The target is a Ner winged helix-turn-helix DNA-binding domain-containing protein from Gammaproteobacteria.

Target sequence: MKSDWHPADIVAAVRKTGISLSELSRRSGLSSATLQNAIHRRYPKGQRLIAEHIGVHPSEIWPSRYEGKIQK

Starting antibody Fv, with heavy (HC) and light (LC) chains each numbered sequentially: VH: QVQLVQSGAEVKKPGASVKVSCKASGYTDDIYKIHWVRQAPGQGLEWMGYIFGAVDFIKYHQNFKDRVTMTRDTSISTAYMELSRLRSDDTAVYYCARPNMDTPDYSALHYWGQGTTVTVSS VL: DIVMSQSPSSLSASVGDRVTITCKSSQSLYHSKTGKNRLAWYQQKPGKSPKLLIYWASNLESGVPDRFSGSGSGTDFTLTISSLQPEDFATYYCQQSLDLLTFGQGTKLEIK

Here is the predicted structure of the unmutated complex.
Amino acid sequence: MKSDWHPADIVAAVRKTGISLSELSRRSGLSSATLQNAIHRRYPKGQRLIAEHIGVHPSEIWPSRYEGKIQK
Amino acid sequence: QVQLVQSGAEVKKPGASVKVSCKASGYTDDIYKIHWVRQAPGQGLEWMGYIFGAVDFIKYHQNFKDRVTMTRDTSISTAYMELSRLRSDDTAVYYCARPNMDTPDYSALHYWGQGTTVTVSS
Amino acid sequence: DIVMSQSPSSLSASVGDRVTITCKSSQSLYHSKTGKNRLAWYQQKPGKSPKLLIYWASNLESGVPDRFSGSGSGTDFTLTISSLQPEDFATYYCQQSLDLLTFGQGTKLEIK
């Protein structure tokens, strides 16, 4: 089925908006490393922050984390 | 239900500034972009930029970047758009808009404010 | 900017007619990572805010009548109203969201 985006693709998508994932993390009031947790493990708020910044629903980036039901 | 309520109509002279507010009500958080779109009389829609308040990230359309400032006050769920050095061709209705988080395209603007008419005349 | 061109700029039609409005983009709107064309359609009635009709070129927004449909991919897109109703007179806009946002210039639909 549809698989999660590769971590490198997620990082690149954020970079194409003009800022790094670390900078996005700091701007959301988090430490510079905190949003990287969304890449490696379930972190719903971090997933929503990254996804909205990129402009897609989180289930498009991480289908495996939303199997069986849609969560926000 | 989400509603976007904008500040009232403004009449300004050339060279002045205008600051339009957009207050969100209903079940909302701050993890969404607020877009600003204007429409001159008899003309089409012109995108001005957005503010993503949760991360304080802003994009301006190139045509406005030297004159527009987008800000927000999360404590009252309000976004602001300020346009400076007004000229007569800035006469328009100014809208705020945002996506519906239940729609998977977060760049499709489901909720729109009622619009704020700004008239610039001498 | 990605330029969005609509045609026709205006048209008149009767209740019950099938109406087709086209939108062309200066670049493909296909987003390879999501597999979606980043194109939306809006309706705007005089004195009112725009109303979202269609997202991702062909997906009907909740609450929009099914006489509205969208089709196309890449650079060529179409909005169709299968049986025109009196409440459908309005101006219609396409919007790309692949690179920032750009609206088409609008198509004014008048009911005879």

All structures and outcomes here are computed predictions, and none has been confirmed by experiment.

Problem: HC P104 in CDR-H3 makes a backbone-to-backbone hydrogen bond with target H57, while LC K36 in CDR-L1 has no stable contact. How does HC P104R + LC K36R compare with the starting design, the first reference?

Solution: The mutant is far superior by the score and becomes the reference. HC R104 packs against target H57, and both arginines form salt bridges with target E60, although LC R36 also lies near the positive target K2. Pairing with E60 probably helps, but neither mutation can be credited alone.

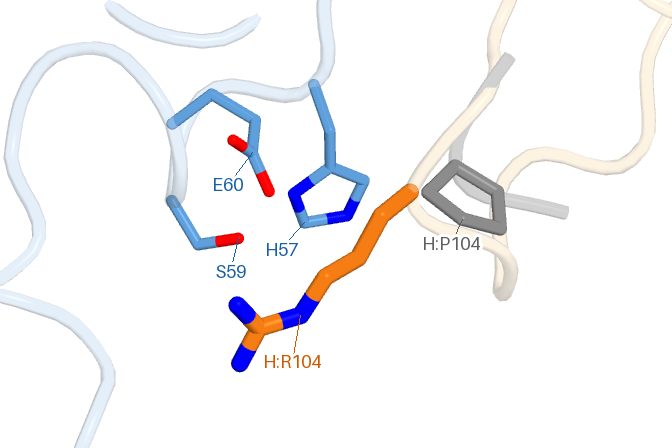
HC P104R is shown with the old side chain in gray, the new one in orange, and target H57, S59 and E60 in blue. Only one of the repeated predictions is pictured each time, with dashes for its possible hydrogen bonds; some don't hold up in repeat predictions, and the text doesn't count them.

Problem: LC K33 in CDR-L1 rests against target W5 and D9 and forms a salt bridge with D9. What does LC K33L do?

Solution: Predicted binding is greatly reduced, and the reference stands. The antibody can no longer be placed reliably on the target. Leucine cannot pair with an aspartate, so the lost charge may matter in this background, though there are no contacts to confirm it.

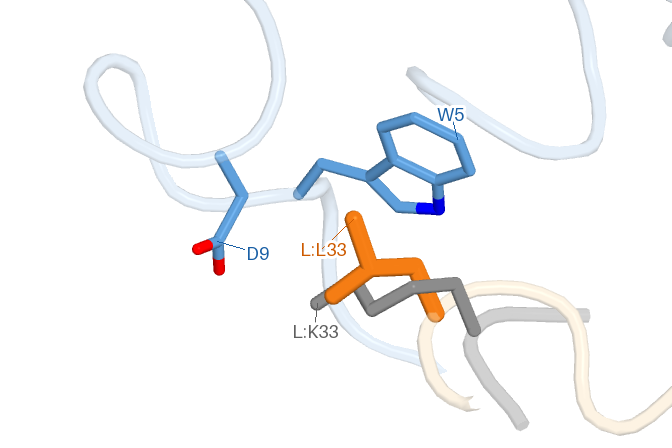
LC K33L is shown with target W5 and D9.

Problem: The ring of HC F52 in CDR-H2 lies against the target's helical residues E52 and H53. How does HC F52T fare?

Solution: It is far inferior by the score. Threonine still touches target E52, and the HC G53 backbone gains a hydrogen bond to that residue. However, HC T52 and HC K33 both lack contact with target H53, and HC I31 loses target K45. The large ring seems to support its neighbors as well as covering the histidine.

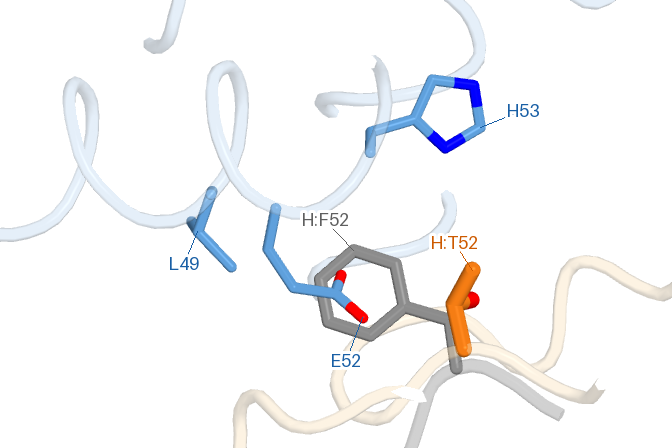
HC F52T appears beside target L49, E52 and H53.

Problem: HC P99 in CDR-H3 makes no lasting contact with the target. What follows from HC P99Y?

Solution: Predicted binding is improved, and the mutation joins the reference. The tyrosine packs against target E52 and hydrogen-bonds to it, and HC I31 now touches that glutamate too. A longer side chain with a polar tip probably reaches a partner that proline could not.

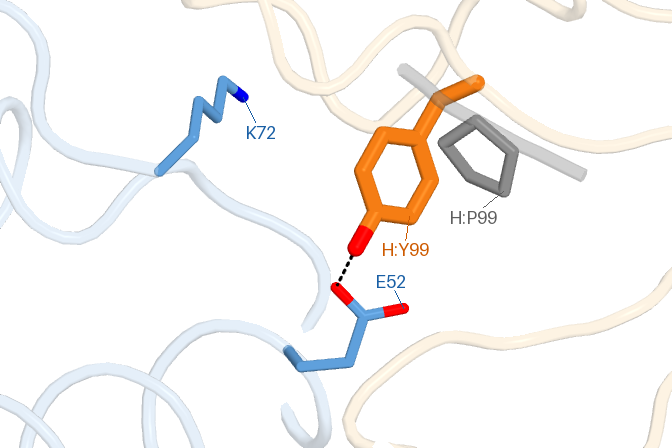
HC P99Y is drawn with target E52 and K72.

Problem: HC F57 in CDR-H2 packs against target T17, I19 and H53. What is the effect of adding a hydroxyl through HC F57Y?

Solution: The mutant is inferior by the score, so phenylalanine stays. Tyrosine keeps target I19 and H53 but trades packing against T17 for a hydrogen bond to its backbone. That bond may not repay the cost of stripping water from the hydroxyl.

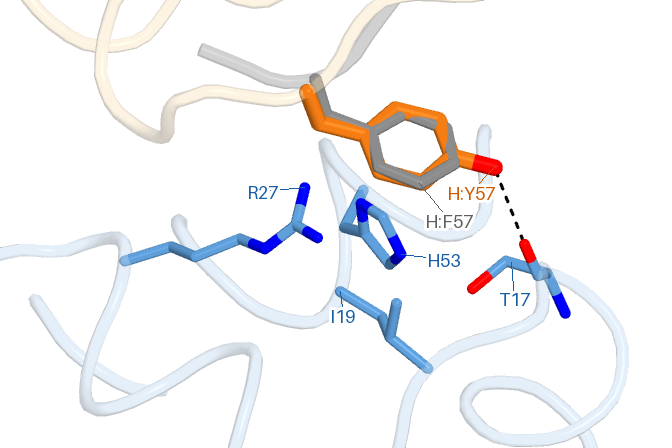
HC F57Y is shown among target T17, I19, R27 and H53.

Problem: HC F57 touches target T17, I19 and H53, and LC K33 touches target W5 and pairs with D9. What happens with HC F57Y + LC K33L?

Solution: Predicted binding is sharply reduced. HC Y57 contacts target I19, R27 and H53, while LC L33 lies against target W5, D9 and A13 without a salt bridge. Hydrogen bonds appear elsewhere, including one from HC Y99 to target R48, but some packing against target E52, H53 and H57 is lost. The gains apparently do not cover the losses.

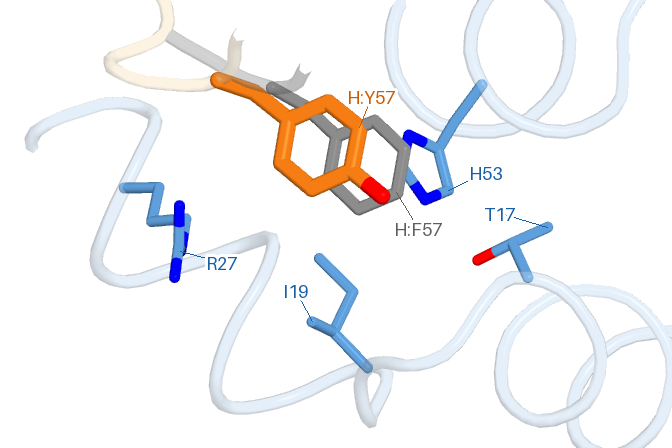
HC F57Y from this pair is drawn with target T17, I19, R27 and H53.

Problem: HC M101 in CDR-H3 only grazes target R48 and K72, while LC K33 engages target W5 and D9. Where does HC M101E + LC K33L stand?

Solution: Predicted binding is essentially unchanged, and the reference is kept. HC E101 forms a salt bridge with target R48, and HC Y106 gains contact with target G55. LC L33 packs against target W5 and D9, and its backbone hydrogen-bonds to W5. The new contacts may offset the missing D9 bridge, which is evidently dispensable in this background.

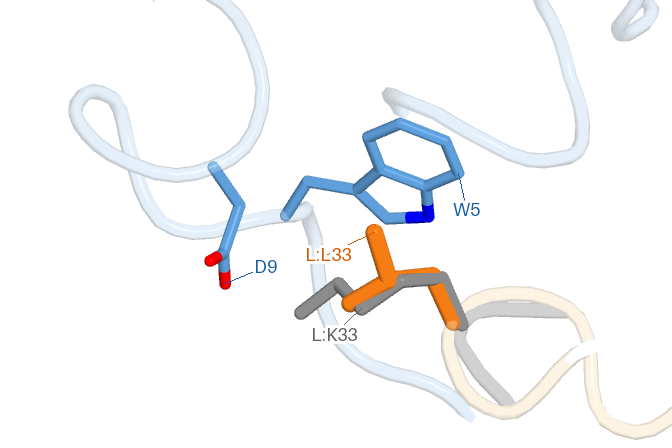
LC K33L from this pair appears with target W5 and D9.

Problem: HC Y106 in CDR-H3 lies across target E52, V56, H57 and P58. What does HC Y106H change?

Solution: The mutant is about level by the score and is not carried forward. Histidine keeps target V56 and H57, gives up E52 and P58, and hydrogen-bonds to the V56 backbone. The polar bond plausibly compensates for the smaller ring.

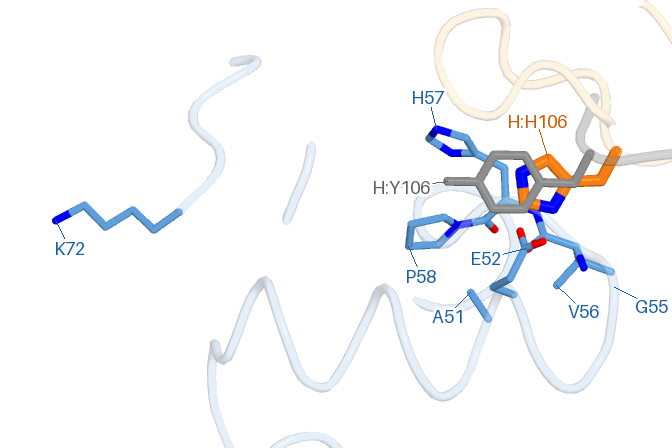
HC Y106H is shown with target residues including E52, V56, H57 and P58.

Problem: HC K59 in CDR-H2 brushes target T17, and LC R38 in CDR-L1 hydrogen-bonds to the backbone of target G55. What results from HC K59G + LC R38G?

Solution: Predicted binding is greatly reduced, and no dependable arrangement of the complex emerges. Glycine removes both side chains and adds flexibility. Losing the G55 bond or loosening the loops could be responsible, but the two mutations cannot be separated.

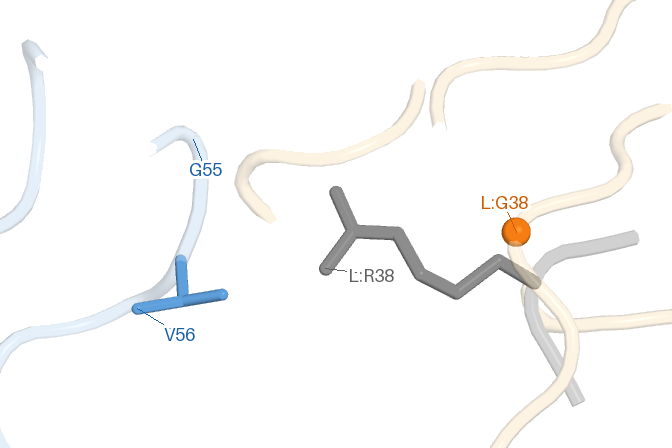
LC R38G is drawn beside target G55 and V56.

Problem: In the current reference, HC R104 packs against target H57 and I70, and LC K33 meets target W5 and D9. How does HC R104Y + LC K33V compare?

Solution: By the score it is far inferior, and its position on the target is uncertain. Removing two positive charges may weaken attraction to acidic target residues such as D9 and E60, though each mutation's share is unknown.

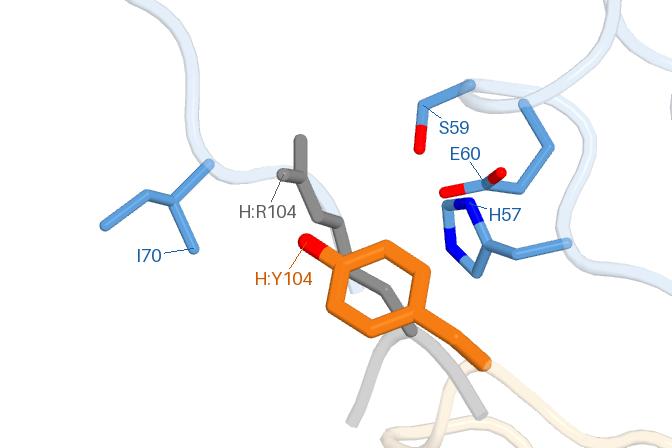
HC R104Y appears with target H57, S59, E60 and I70.

Problem: HC F57 sits against target T17, I19 and H53, while LC R36 pairs with target E60 close to target K2. What does HC F57Y + LC R36S do?

Solution: Predicted binding is strongly reduced. HC Y57 bonds to the target T17 backbone, and LC S36 has no stable contact. New backbone bonds from HC R104 to target H57 and from HC Y106 to target G55 do not rescue it. Because HC F57Y alone costs less, the arginine's salt bridge probably outweighs any repulsion from K2.

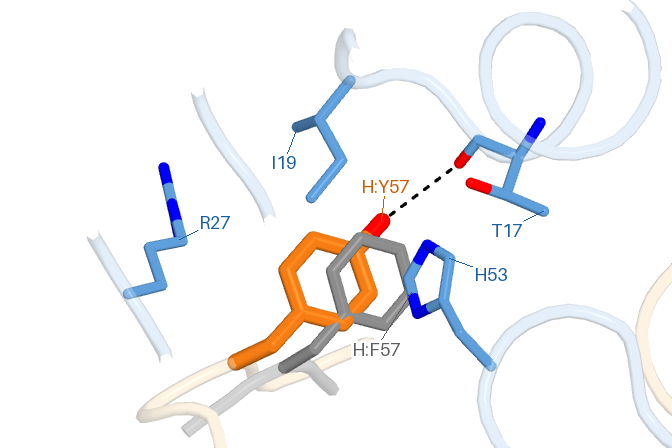
The HC F57Y mutation is shown near target T17, I19, R27 and H53.

Problem: HC M101 makes only glancing contact with target R48 and K72. What does HC M101E do on its own?

Solution: Predicted binding is about unchanged, so methionine remains. The glutamate forms its salt bridge with target R48, and HC Y106 adds packing against target A51 and G55. The new ion pair may only just repay the cost of taking its charges out of water.

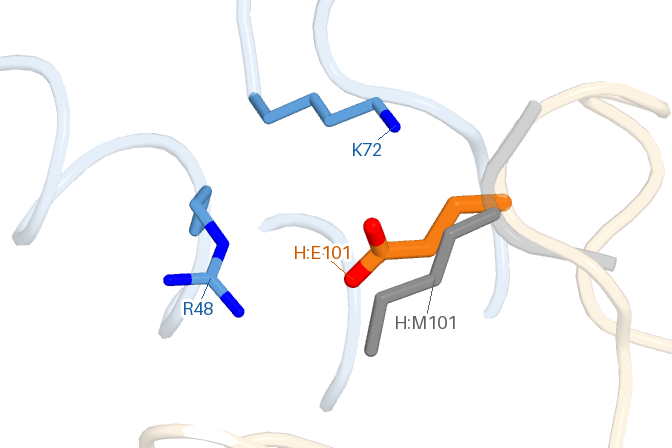
HC M101E is drawn with target R48 and K72.

Problem: HC K33 in CDR-H1 packs against target E52 and H53, hydrogen-bonds to both their backbones, and bonds to E52 through its own backbone. HC M101 skims target R48 and K72. How does HC K33Y + HC M101D fare?

Solution: This mutant is far inferior by the score, with no reliable placement on the target. Loss of the lysine's hydrogen bonds is a plausible cause, although this pair alone cannot rule out the aspartate.

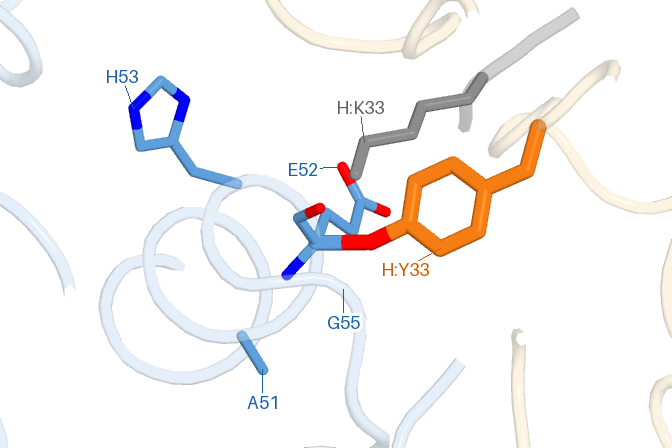
HC K33Y from this pair is shown with target A51, E52, H53 and G55.

Problem: HC Y99 packs against and hydrogen-bonds to target E52, and LC R38 bonds to the target G55 backbone. What is the effect of HC Y99F + LC R38T?

Solution: Predicted binding is reduced by a wide margin. Phenylalanine keeps the packing without the hydrogen bond, and threonine makes no lasting contact. HC I31 also loses target K45, and HC D56 loses its bond to target R27. One or both of the removed polar groups likely help hold the antibody in position.

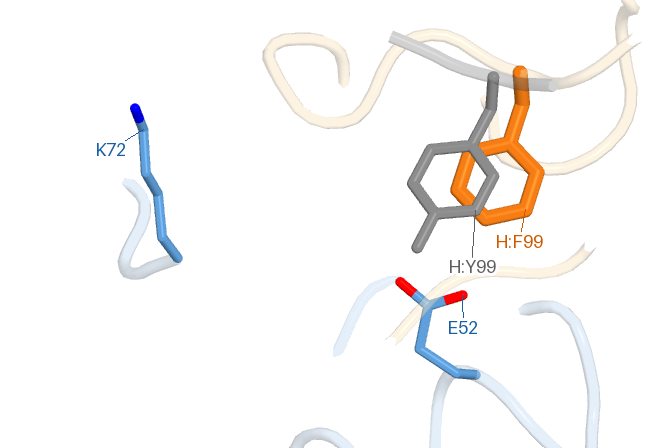
HC Y99F appears beside target E52 and K72.

Problem: HC K33 holds target E52 and H53 through packing and hydrogen bonds. What happens with HC K33Y alone?

Solution: The single mutant is far inferior by the score, and the complex cannot be modelled with confidence. This mutation is therefore damaging without HC M101D. A slender lysine probably reaches backbone carbonyls at the end of the target helix in a way that a rigid, uncharged ring cannot.

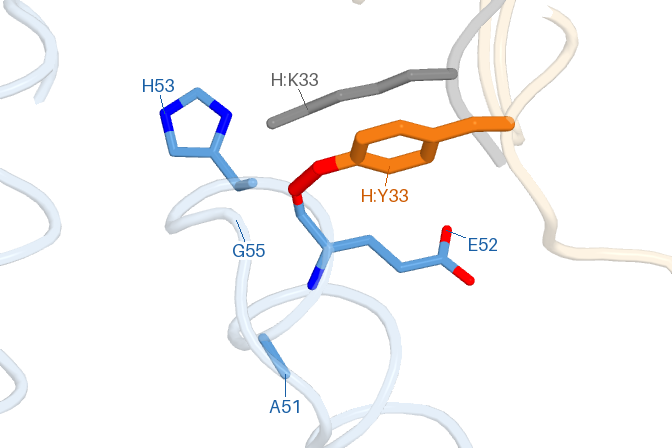
HC K33Y is drawn with target A51, E52, H53 and G55.

Problem: HC A54 in CDR-H2 lightly touches target R27, S28 and L49. What does HC A54E bring?

Solution: Predicted binding is greatly reduced. The glutamate finds no stable partner, even with target R27 nearby. The contacts do not explain so large a loss, though the site may lack room for a longer, charged side chain.

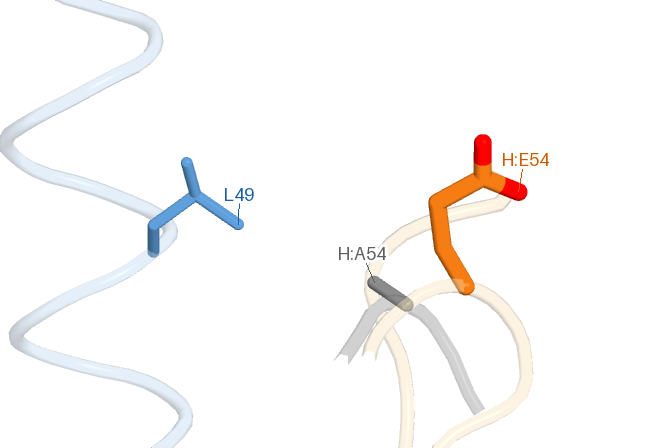
HC A54E is shown near target L49.

Problem: HC Y32 in CDR-H1 has marginal contact with target E52, as does HC T103 in CDR-H3 with target H57 and I70. How does HC Y32L + HC T103R compare?

Solution: It is far inferior to the reference by the score. Leucine has no stable contact, arginine only grazes target H57 and K72, and HC K33 stops packing against target H53. These small changes explain little, but either original residue might help shape its loop.

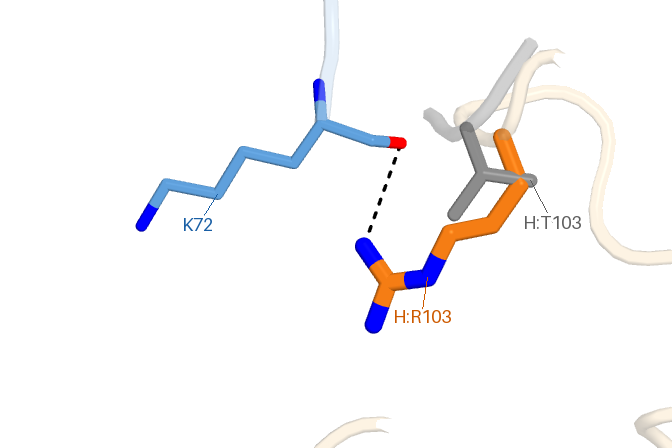
HC T103R appears with target K72.

Problem: HC D29 in CDR-H1 forms a salt bridge with target R48, and the backbone of HC D56 in CDR-H2 hydrogen-bonds to target R27. What follows from HC D29E + HC D56W?

Solution: Predicted binding is reduced. Tryptophan preserves the backbone bond and HC Y106 gains target G55, but HC E29 loses the salt bridge despite keeping its charge. Side-chain length may matter for that bridge, although a cost from the bulky tryptophan cannot be excluded.

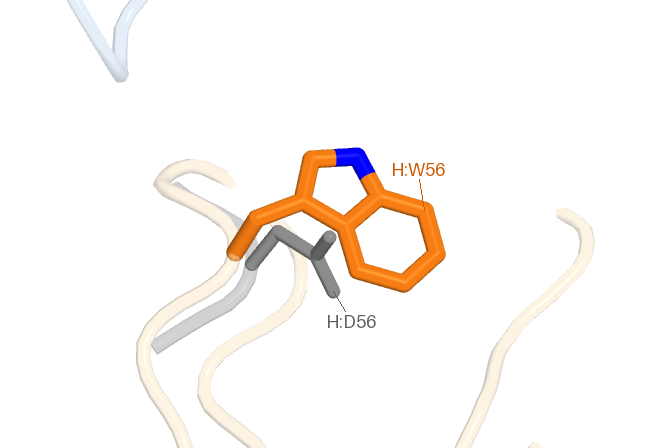
HC D56W is shown with no target residue close enough to draw.

The best design overall carries HC P99Y + HC P104R + LC K36R. It is far superior to the start by the score, and its interface is predicted with confidence.

Final sequence: VH: QVQLVQSGAEVKKPGASVKVSCKASGYTDDIYKIHWVRQAPGQGLEWMGYIFGAVDFIKYHQNFKDRVTMTRDTSISTAYMELSRLRSDDTAVYYCARYNMDTRDYSALHYWGQGTTVTVSS VL: DIVMSQSPSSLSASVGDRVTITCKSSQSLYHSKTGRNRLAWYQQKPGKSPKLLIYWASNLESGVPDRFSGSGSGTDFTLTISSLQPEDFATYYCQQSLDLLTFGQGTKLEIK

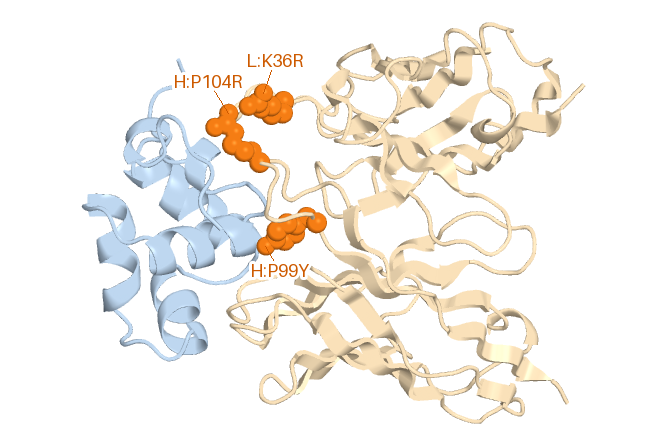
The whole final complex has the target in pale blue, the binder in pale orange, and the side chains that differ from the start as orange spheres.

The predictions favor a binder that surrounds target E52 and H53, with lysine at HC 33 for backbone hydrogen bonds, an aromatic ring at HC 52 and tyrosine at HC 99. Beside target T17 and I19, they prefer phenylalanine to tyrosine at HC 57.

Around this center, they favor positive side chains. The arginines at HC 104 and LC 36, gained together, meet target H57 and E60 respectively. LC K33 pairs with target D9, and leucine is tolerated there only alongside HC M101E. LC R38 at the target G55 backbone and HC D29 at target R48 also look worth keeping, although both are changed only in pairs.

Glutamate at HC 101 and histidine at HC 106 are accepted without improving predicted binding, so a new polar bond is not automatically a gain. The changes to avoid, by these predictions, are shrinking HC F52 to threonine, putting tyrosine at HC 33 or glutamate at HC 54, and removing the CDR-L1 positive charges without compensation.